# Mutating a minibinder against a Bacteroidota DUF1987 protein

The binder covers a mostly helical surface of a DUF1987 domain-containing protein from Bacteroidota, where aromatic and aliphatic side chains lie among charged ones, beside a short loop. The binder has 89 residues and meets this surface mainly through its first two helices.

Target sequence: MESIQISATENSPEINFNINEGLFIIKGKSIVSEVDKFYAPILDWLQEFQTKATSEINFIFDLEYFNIFSSKRILFILYTLSDIRARGIDVRVTWYFSMEDDDMKEVGEDYACMVNIPFDFISKSVAHELI

Starting binder: HDEEVPRLYRRDAFREAREMAEEFQRDYPNVETAEDVENAREAVTLILDAATATDKEEKKAALRELIELVKRIGANRFAELVERKLAEV

This is the structural model for those sequences.
Amino acid sequence: MESIQISATENSPEINFNINEGLFIIKGKSIVSEVDKFYAPILDWLQEFQTKATSEINFIFDLEYFNIFSSKRILFILYTLSDIRARGIDVRVTWYFSMEDDDMKEVGEDYACMVNIPFDFISKSVAHELI
Amino acid sequence: HDEEVPRLYRRDAFREAREMAEEFQRDYPNVETAEDVENAREAVTLILDAATATDKEEKKAALRELIELVKRIGANRFAELVERKLAEV
């Protein structure tokens, strides 16, 4: 199956799922109102990938913020990752948060309690964001 | 609207969802089969739906569906908790 890449917009995150490099990144803002239209093809891709995954996975959430409609789709992504992990594959989530945004860290911690996947929480400085 | 982080004003919703998910997991601890996994995920999804609902009728609908599910799978103590939350909506 092929890797998937979707460019970020002002309202939707960048998607970069690179099978060959083992890099799975969701980055930016997720404030779409038609959330199913944006996330359905991503979730369909992940459903196909979960039966084919054979290598260790680091799945990276680098979200500046997201709306409440995105919250369930993030949970569905995590469920798919949990299915991969249940097959015996080493899966972890990297959850980035801005040092000024303790709320984003706390939300990530809440998701971690809802699923059985190890999370790594990594802070970013504002100066790092502005380059 | 990106000078503020308006979705994070919903932190109380995510904290509520976490707390309810933990209570559910205490009452439904033996997740062994594929069916148990699907039941647990459906419950946690409905918990998140209820906690993040933007209007009362949507929240009530999610809570009623959650009660039916968790009673069916035998999480009866958690069902009582959810019934109390429904009454508060």

Every structure and binding effect described here is computed, not measured. Each mutant is built on the incumbent, the best design so far, and compared with it.

## R18K

The R18K mutant is predicted to bind less strongly than the incumbent, which is the starting design. Binder R18, on helix 1, rests against target D110 and C113 and forms a salt bridge with D110. Lysine still touches both but loses the bridge. Positive charge alone seems insufficient, perhaps because the carboxylate needs arginine's longer reach and broad guanidinium group.

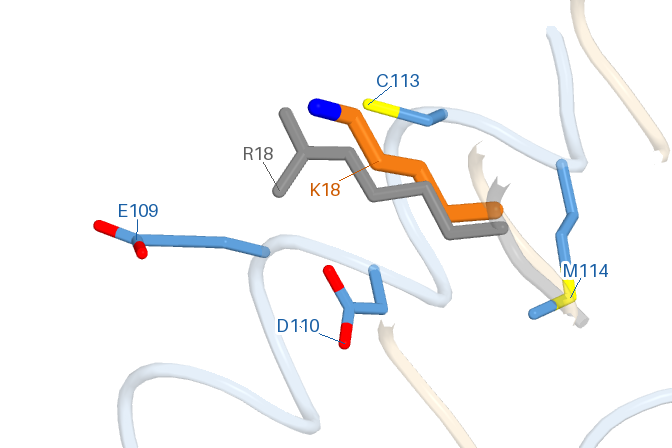
R18K beside target D110 and C113, with the old side chain gray, the new one orange and target residues blue. Dashes in these pictures mark polar contacts in a single prediction; only those that persist from model to model count as bonds in the text.

## D2E

In the D2E mutant, predicted recognition of the target is about equal to the incumbent's. Position 2 lies in the binder's N-terminal loop, where neither acid keeps a lasting contact with the target. The incumbent stays.

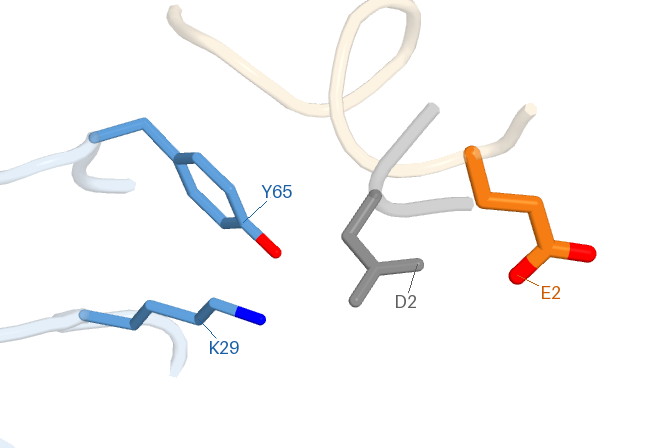
D2E with target K29 and Y65.

## R41H

For R41H, the computed result is a loss of binding relative to the incumbent. Binder R41, on helix 2, lies against target Y79, hydrogen-bonds with it through backbone atoms and forms a salt bridge with target D83. Histidine, shorter and mostly neutral, keeps only the packing, and binder T45 also loses its hydrogen bond to Y79. New contacts, from binder Y9 to target I68 and binder V44 to Y79, apparently do not compensate.

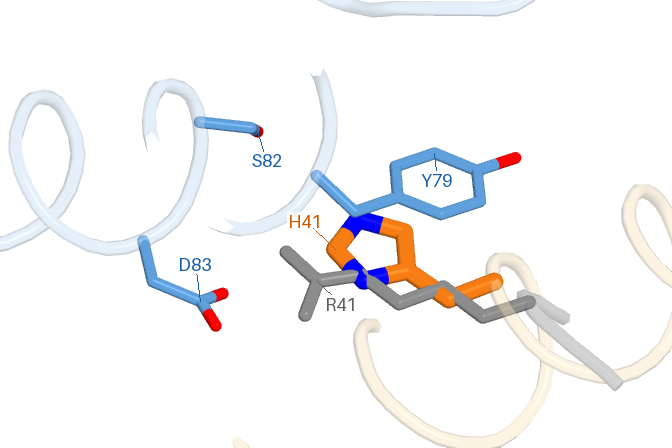
R41H with target Y79, S82 and D83.

## R18E

The R18E mutant is expected to bind far less strongly than the incumbent. Glutamate still lies against target D110 and C113, but the salt bridge gives way to two negative charges close together. The hydrogen bond from binder T45 to target Y79 goes too. Repulsion probably explains why this costs more than lysine does.

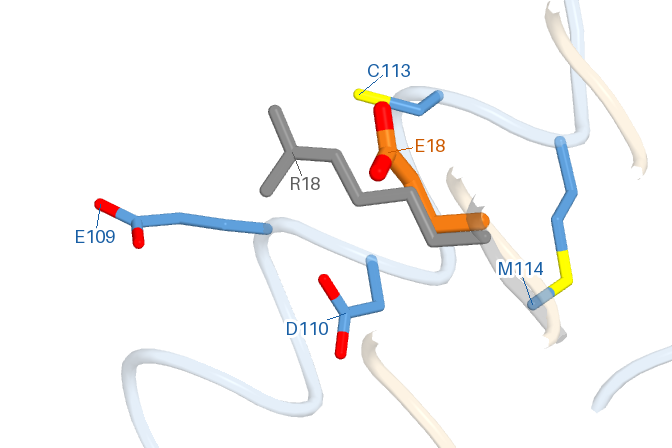
R18E with target E109, D110, C113 and M114.

## L48K

With L48K, predicted recognition of the target is much poorer than in the incumbent. Binder L48, on helix 2, sits against target S71 and L75. The mutant cannot be placed reliably, so its contacts are unknown. A likely cause is the cost of burying a charge in a largely nonpolar spot, next to the target's own K72.

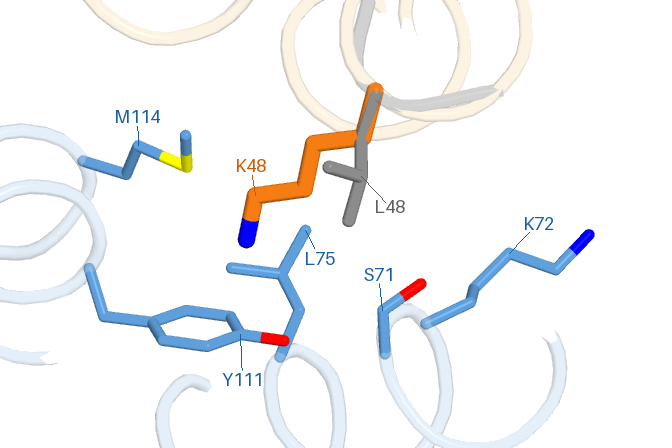
L48K laid onto the earlier design's pose, with target S71, K72 and L75.

## D2E, R10K and R15W

For D2E, R10K and R15W together, the computed result is a large loss of binding. Binder position 2 stays free of the target, and K10 leans on target I68 as R10 does. Tryptophan at binder position 15 gives up the salt bridge to target E106 and only grazes target D110. That lost pair is the likeliest cause, though R15W is not tested alone.

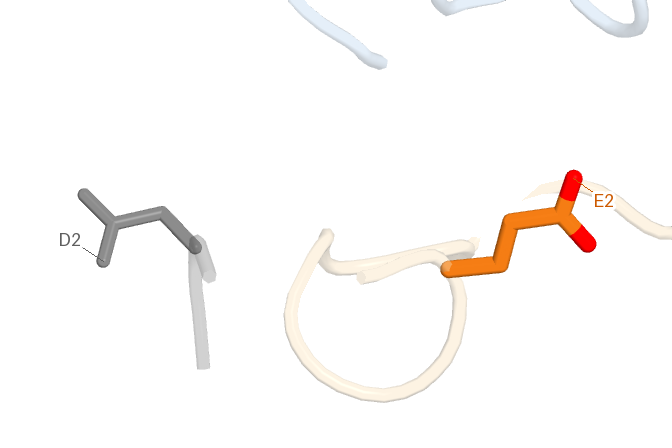
D2E, with the old binder laid onto the new pose and no target residue near enough to draw.

## D2A, L8N and V44A

The mutant with D2A, L8N and V44A is predicted to bind less strongly than the incumbent. Binder positions 2 and 8 hold no stable contact before or after. On helix 2, V44 rests on target M114, whereas the smaller alanine only brushes target L75 and Y79.

The binder also moves. Its R7 pairs with target D101 and its R10 hydrogen-bonds to the backbone of target F66, while its T45 loses the bond to Y79. Reduced packing at 44 may contribute, but the mutations cannot be separated.

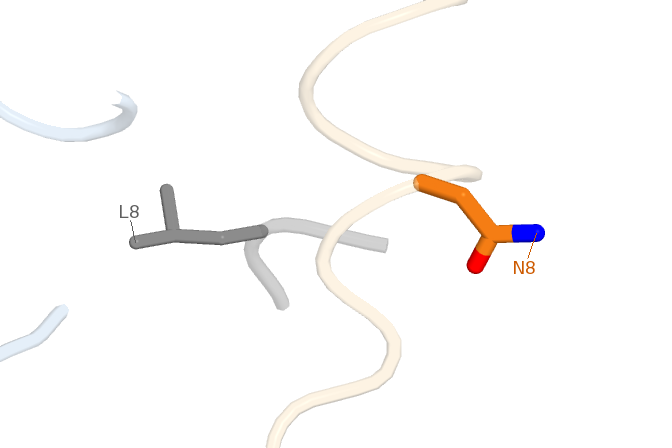
L8N, with the old binder laid onto the new pose and no target residue within drawing range.

## D2N, R18S and R41G

With D2N, R18S and R41G, modelled recognition is far poorer than in the incumbent. No dependable arrangement of the complex emerges. Binder D2 has no regular partner to lose, but serine and glycine cannot replace the arginines that pair with target D110 and D83. Losing an anchor on each helix is a plausible explanation.

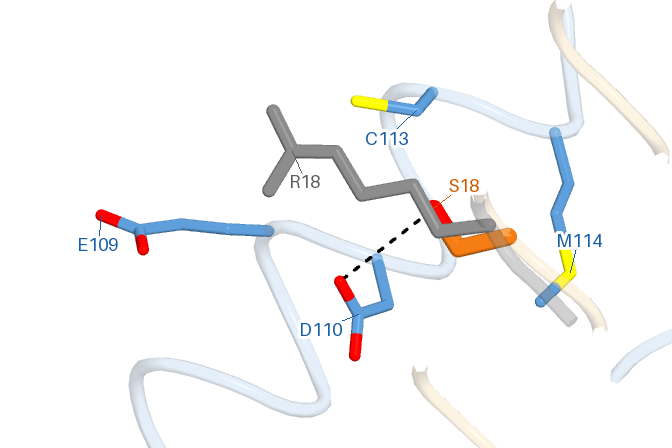
R18S with target D110, C113 and M114.

## L8V, E22W and R41V

For L8V, E22W and R41V, the prediction is a large loss of binding relative to the incumbent. The binder's placement is uncertain. In the incumbent, its L8 makes no lasting contact and its E22 only skims target C113. Suspicion falls on position 41, where valine cannot pair with target D83, though the bulky tryptophan may also interfere.

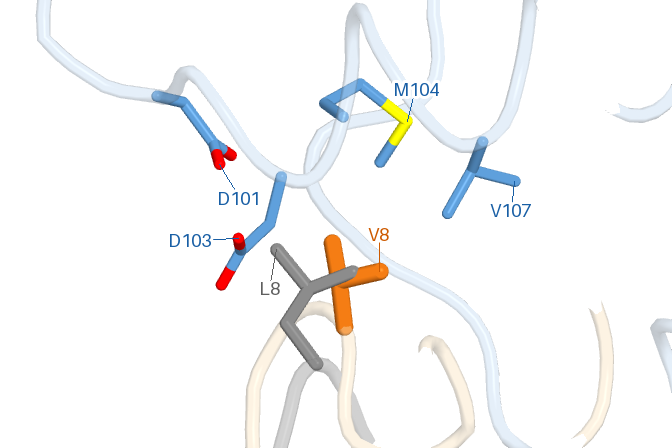
L8V with target D101, D103, M104 and V107.

## E22D, Q25N and V44I

The mutant with E22D, Q25N and V44I is expected to bind less strongly than the incumbent. Shortening binder residues 22 and 25, on helix 1, removes their faint contacts with target C113 and, for Q25, M114. Isoleucine at 44 keeps valine's contact with M114, and binder T54 gains one with target F69. These small changes do not clearly explain the loss.

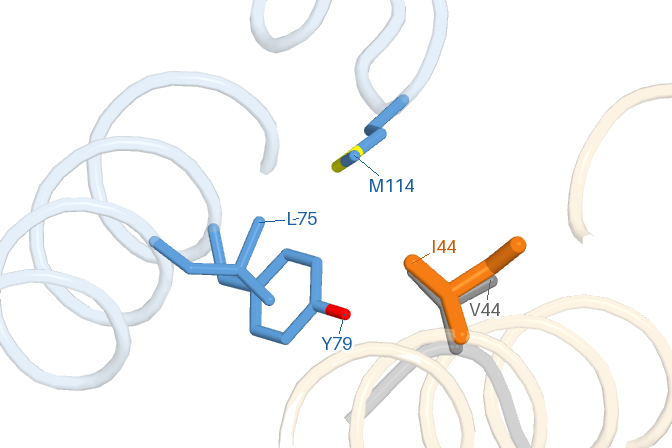
V44I with target L75, Y79 and M114.

## R18L

In the R18L mutant, predicted recognition is much poorer than in the incumbent. Leucine leaves target D110 and C113 and only grazes M114. Binder R15 now pairs with D110, and binder L48 meets target K72. On helix 2, however, R41 and T45 each lose a hydrogen bond to target Y79, and V44 leaves M114. This suggests that R18 helps seat the whole binder.

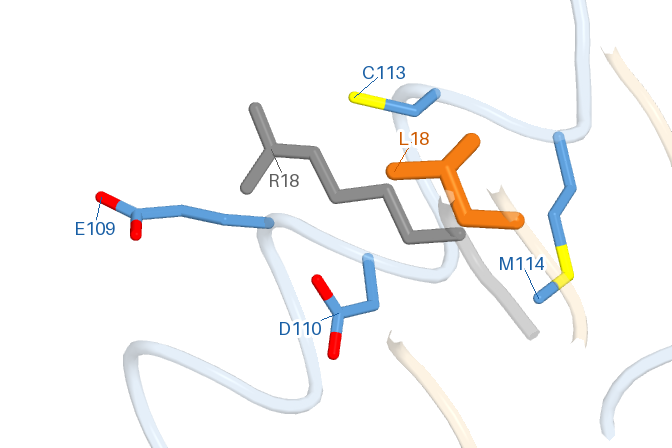
R18L with target D110, C113 and M114.

## R18P, R41L and V44L

For R18P, R41L and V44L, the computed result is a large loss of binding. The complex has no trustworthy model. The binder arginines that pair with target D110 and D83 are both gone, and proline is likely to distort helix 1. Any effect of leucine at 44, where valine meets target M114, is hidden by these changes.

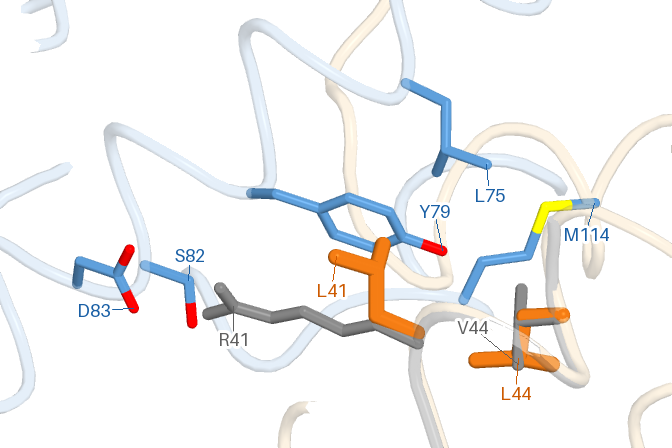
R41L and V44L laid onto the earlier design's pose, with target Y79, D83 and M114.

## R7P, A17V and R41Q

The mutant with R7P, A17V and R41Q is predicted to bind far less strongly than the incumbent. Proline at binder loop position 7 brushes target F66 and N67, as arginine does. Valine at 17, on helix 1, firms up alanine's slight contact with target M114. Glutamine at 41 still lies on target Y79, but without the hydrogen bonds or the salt bridge to D83.

Binder L48 gains target K72, while binder F14, R18 and T45 lose, respectively, contact with target F66, contact with C113 and the bond to Y79. The damage at 41 resembles R41H, although the other mutations may add to it.

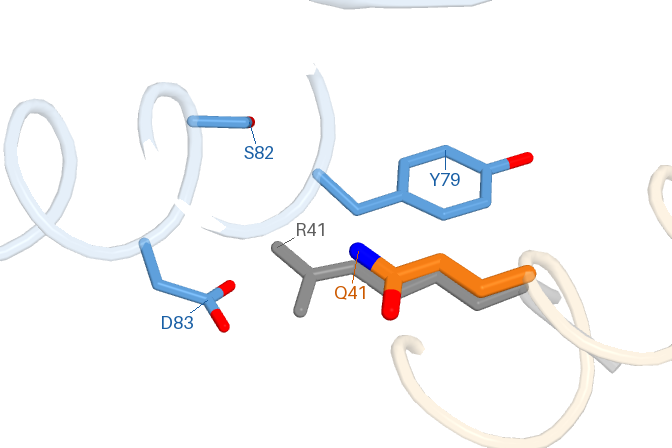
R41Q with target Y79, S82 and D83.

## F14H

In the F14H mutant, predicted recognition of the target is improved over the incumbent. Binder F14, on helix 1, sits among target F66, S71, V107, D110 and Y111. Histidine keeps a flat ring in this partly polar site and turns the contact with S71 into a hydrogen bond, which probably accounts for some of the gain.

The binder also settles differently. Its R7 pairs with target D101, its R10 meets target Y65 and hydrogen-bonds to the F66 backbone, and its R11 loses the salt bridge to target E106. F14H is carried forward as the new incumbent.

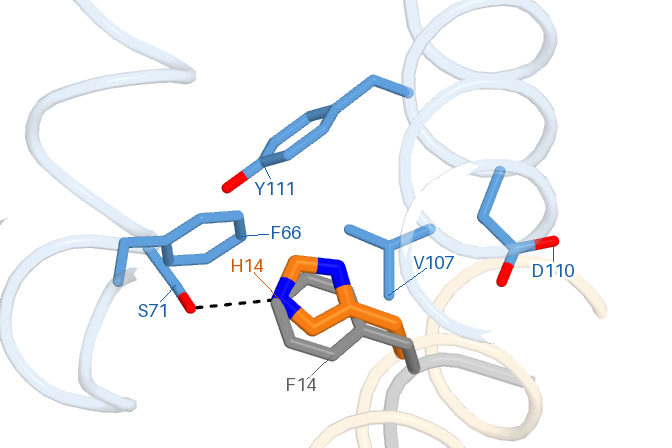
F14H with target F66, S71, V107, D110 and Y111.

## L8E, Y9F and V44L

For L8E, Y9F and V44L, the computed result is a gain in binding over the F14H incumbent. On binder helix 1, glutamate at 8 drops leucine's light touch on target D103, and F9 rests on target I68 as tyrosine does. L44 keeps the contact with target M114, while binder R7 loses its salt bridge to target D101.

The contacts do not explain the gain, and no one mutation can be credited, though leucine generally suits a helix better than valine. All three join F14H in the new incumbent.

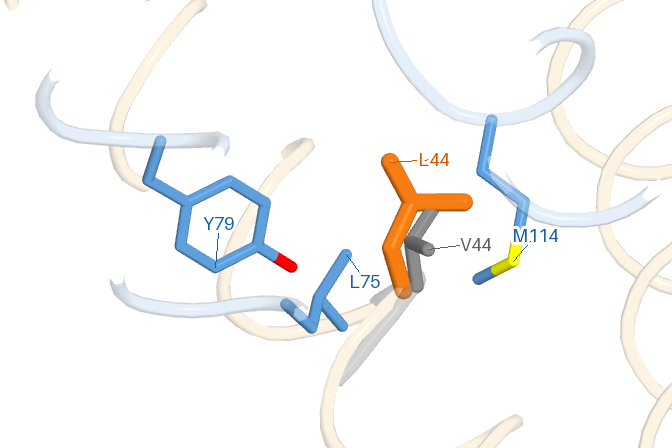
V44L with target L75, Y79 and M114.

## A13L, R15Y and R41E

The mutant with A13L, R15Y and R41E is expected to bind far less strongly than the incumbent. Its position on the target is unresolved. Leucine adds bulk where binder A13 just reaches target I68. Tyrosine cannot reproduce the salt bridge from binder R15 to target E106, and glutamate at 41 would face the like charge of target D83. Any of these could contribute.

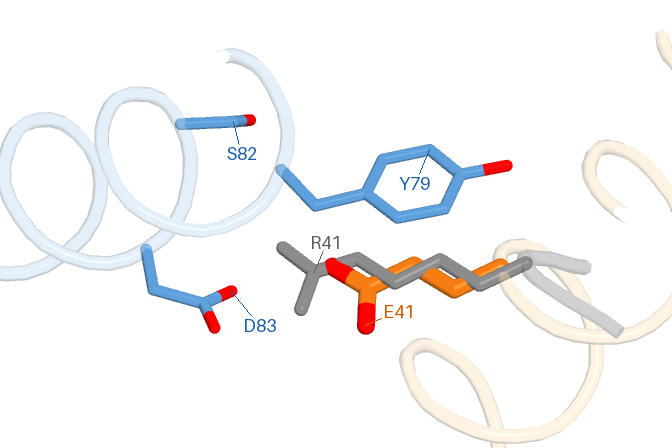
R41E with target Y79, S82 and D83.

## D2E, R11K and L44F

With D2E, R11K and L44F, predicted recognition is much poorer than in the incumbent. Binder D2 lightly touches target N67 and F69, and glutamate only F69. Lysine at 11, on helix 1, keeps arginine's salt bridge to target D103 and adds one to E106. Phenylalanine at 44 still meets target M114. These contacts do not account for the loss. The larger ring may crowd its site, but that is untested on its own.

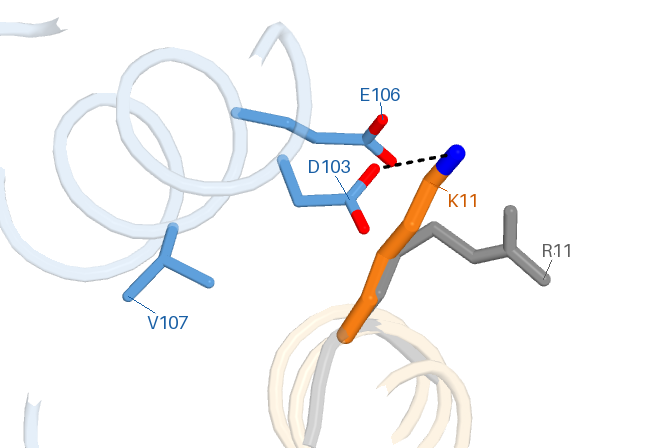
R11K with target D103, E106 and V107.

## The resulting design

The best design overall carries L8E, Y9F, F14H and V44L. It is predicted to bind far better than the starting design, and its interface is modelled with confidence.

Final binder: HDEEVPREFRRDAHREAREMAEEFQRDYPNVETAEDVENAREALTLILDAATATDKEEKKAALRELIELVKRIGANRFAELVERKLAEV

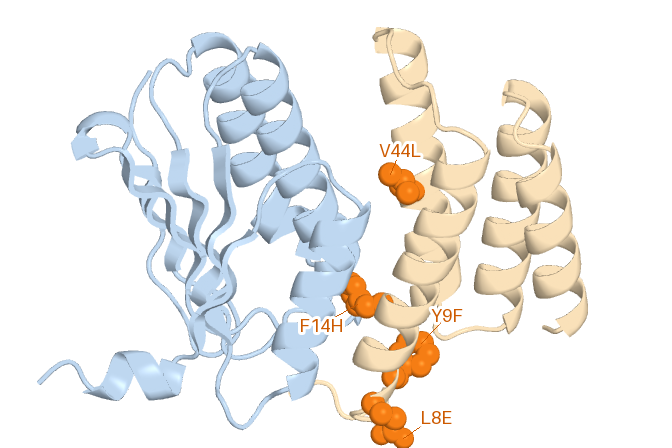
The whole final complex, with the target pale blue, the binder pale orange and side chains that differ from the start as orange spheres.

## What this target wants

The predictions favor a binder that meets the target's acids with arginines. Binder R18, paired with target D110, and R41, engaging Y79 and D83, have the clearest support, since every mutant replacing either fares worse. Binder R11 and R15 pair with target D103 and E106, though they are only changed alongside other residues.

At binder position 14, the predictions favor histidine, a ring that lies against target V107 and Y111 while hydrogen-bonding to S71. Nonpolar packing comes from binder L48 against target L75, L44 and A21 against M114, and F9 against I68. Leucine at 44 is supported only in combination. The final model also keeps binder R10 bonded to the target F66 backbone, T45 bonded to target Y79 and D49 paired with target K72.

The models argue against lysine at 48, an acid facing target D110, and giving up the arginines at 18 or 41, even for lysine at 18. Bulky aromatics at 15 or 44 appear only in mutants with large predicted losses and deserve caution.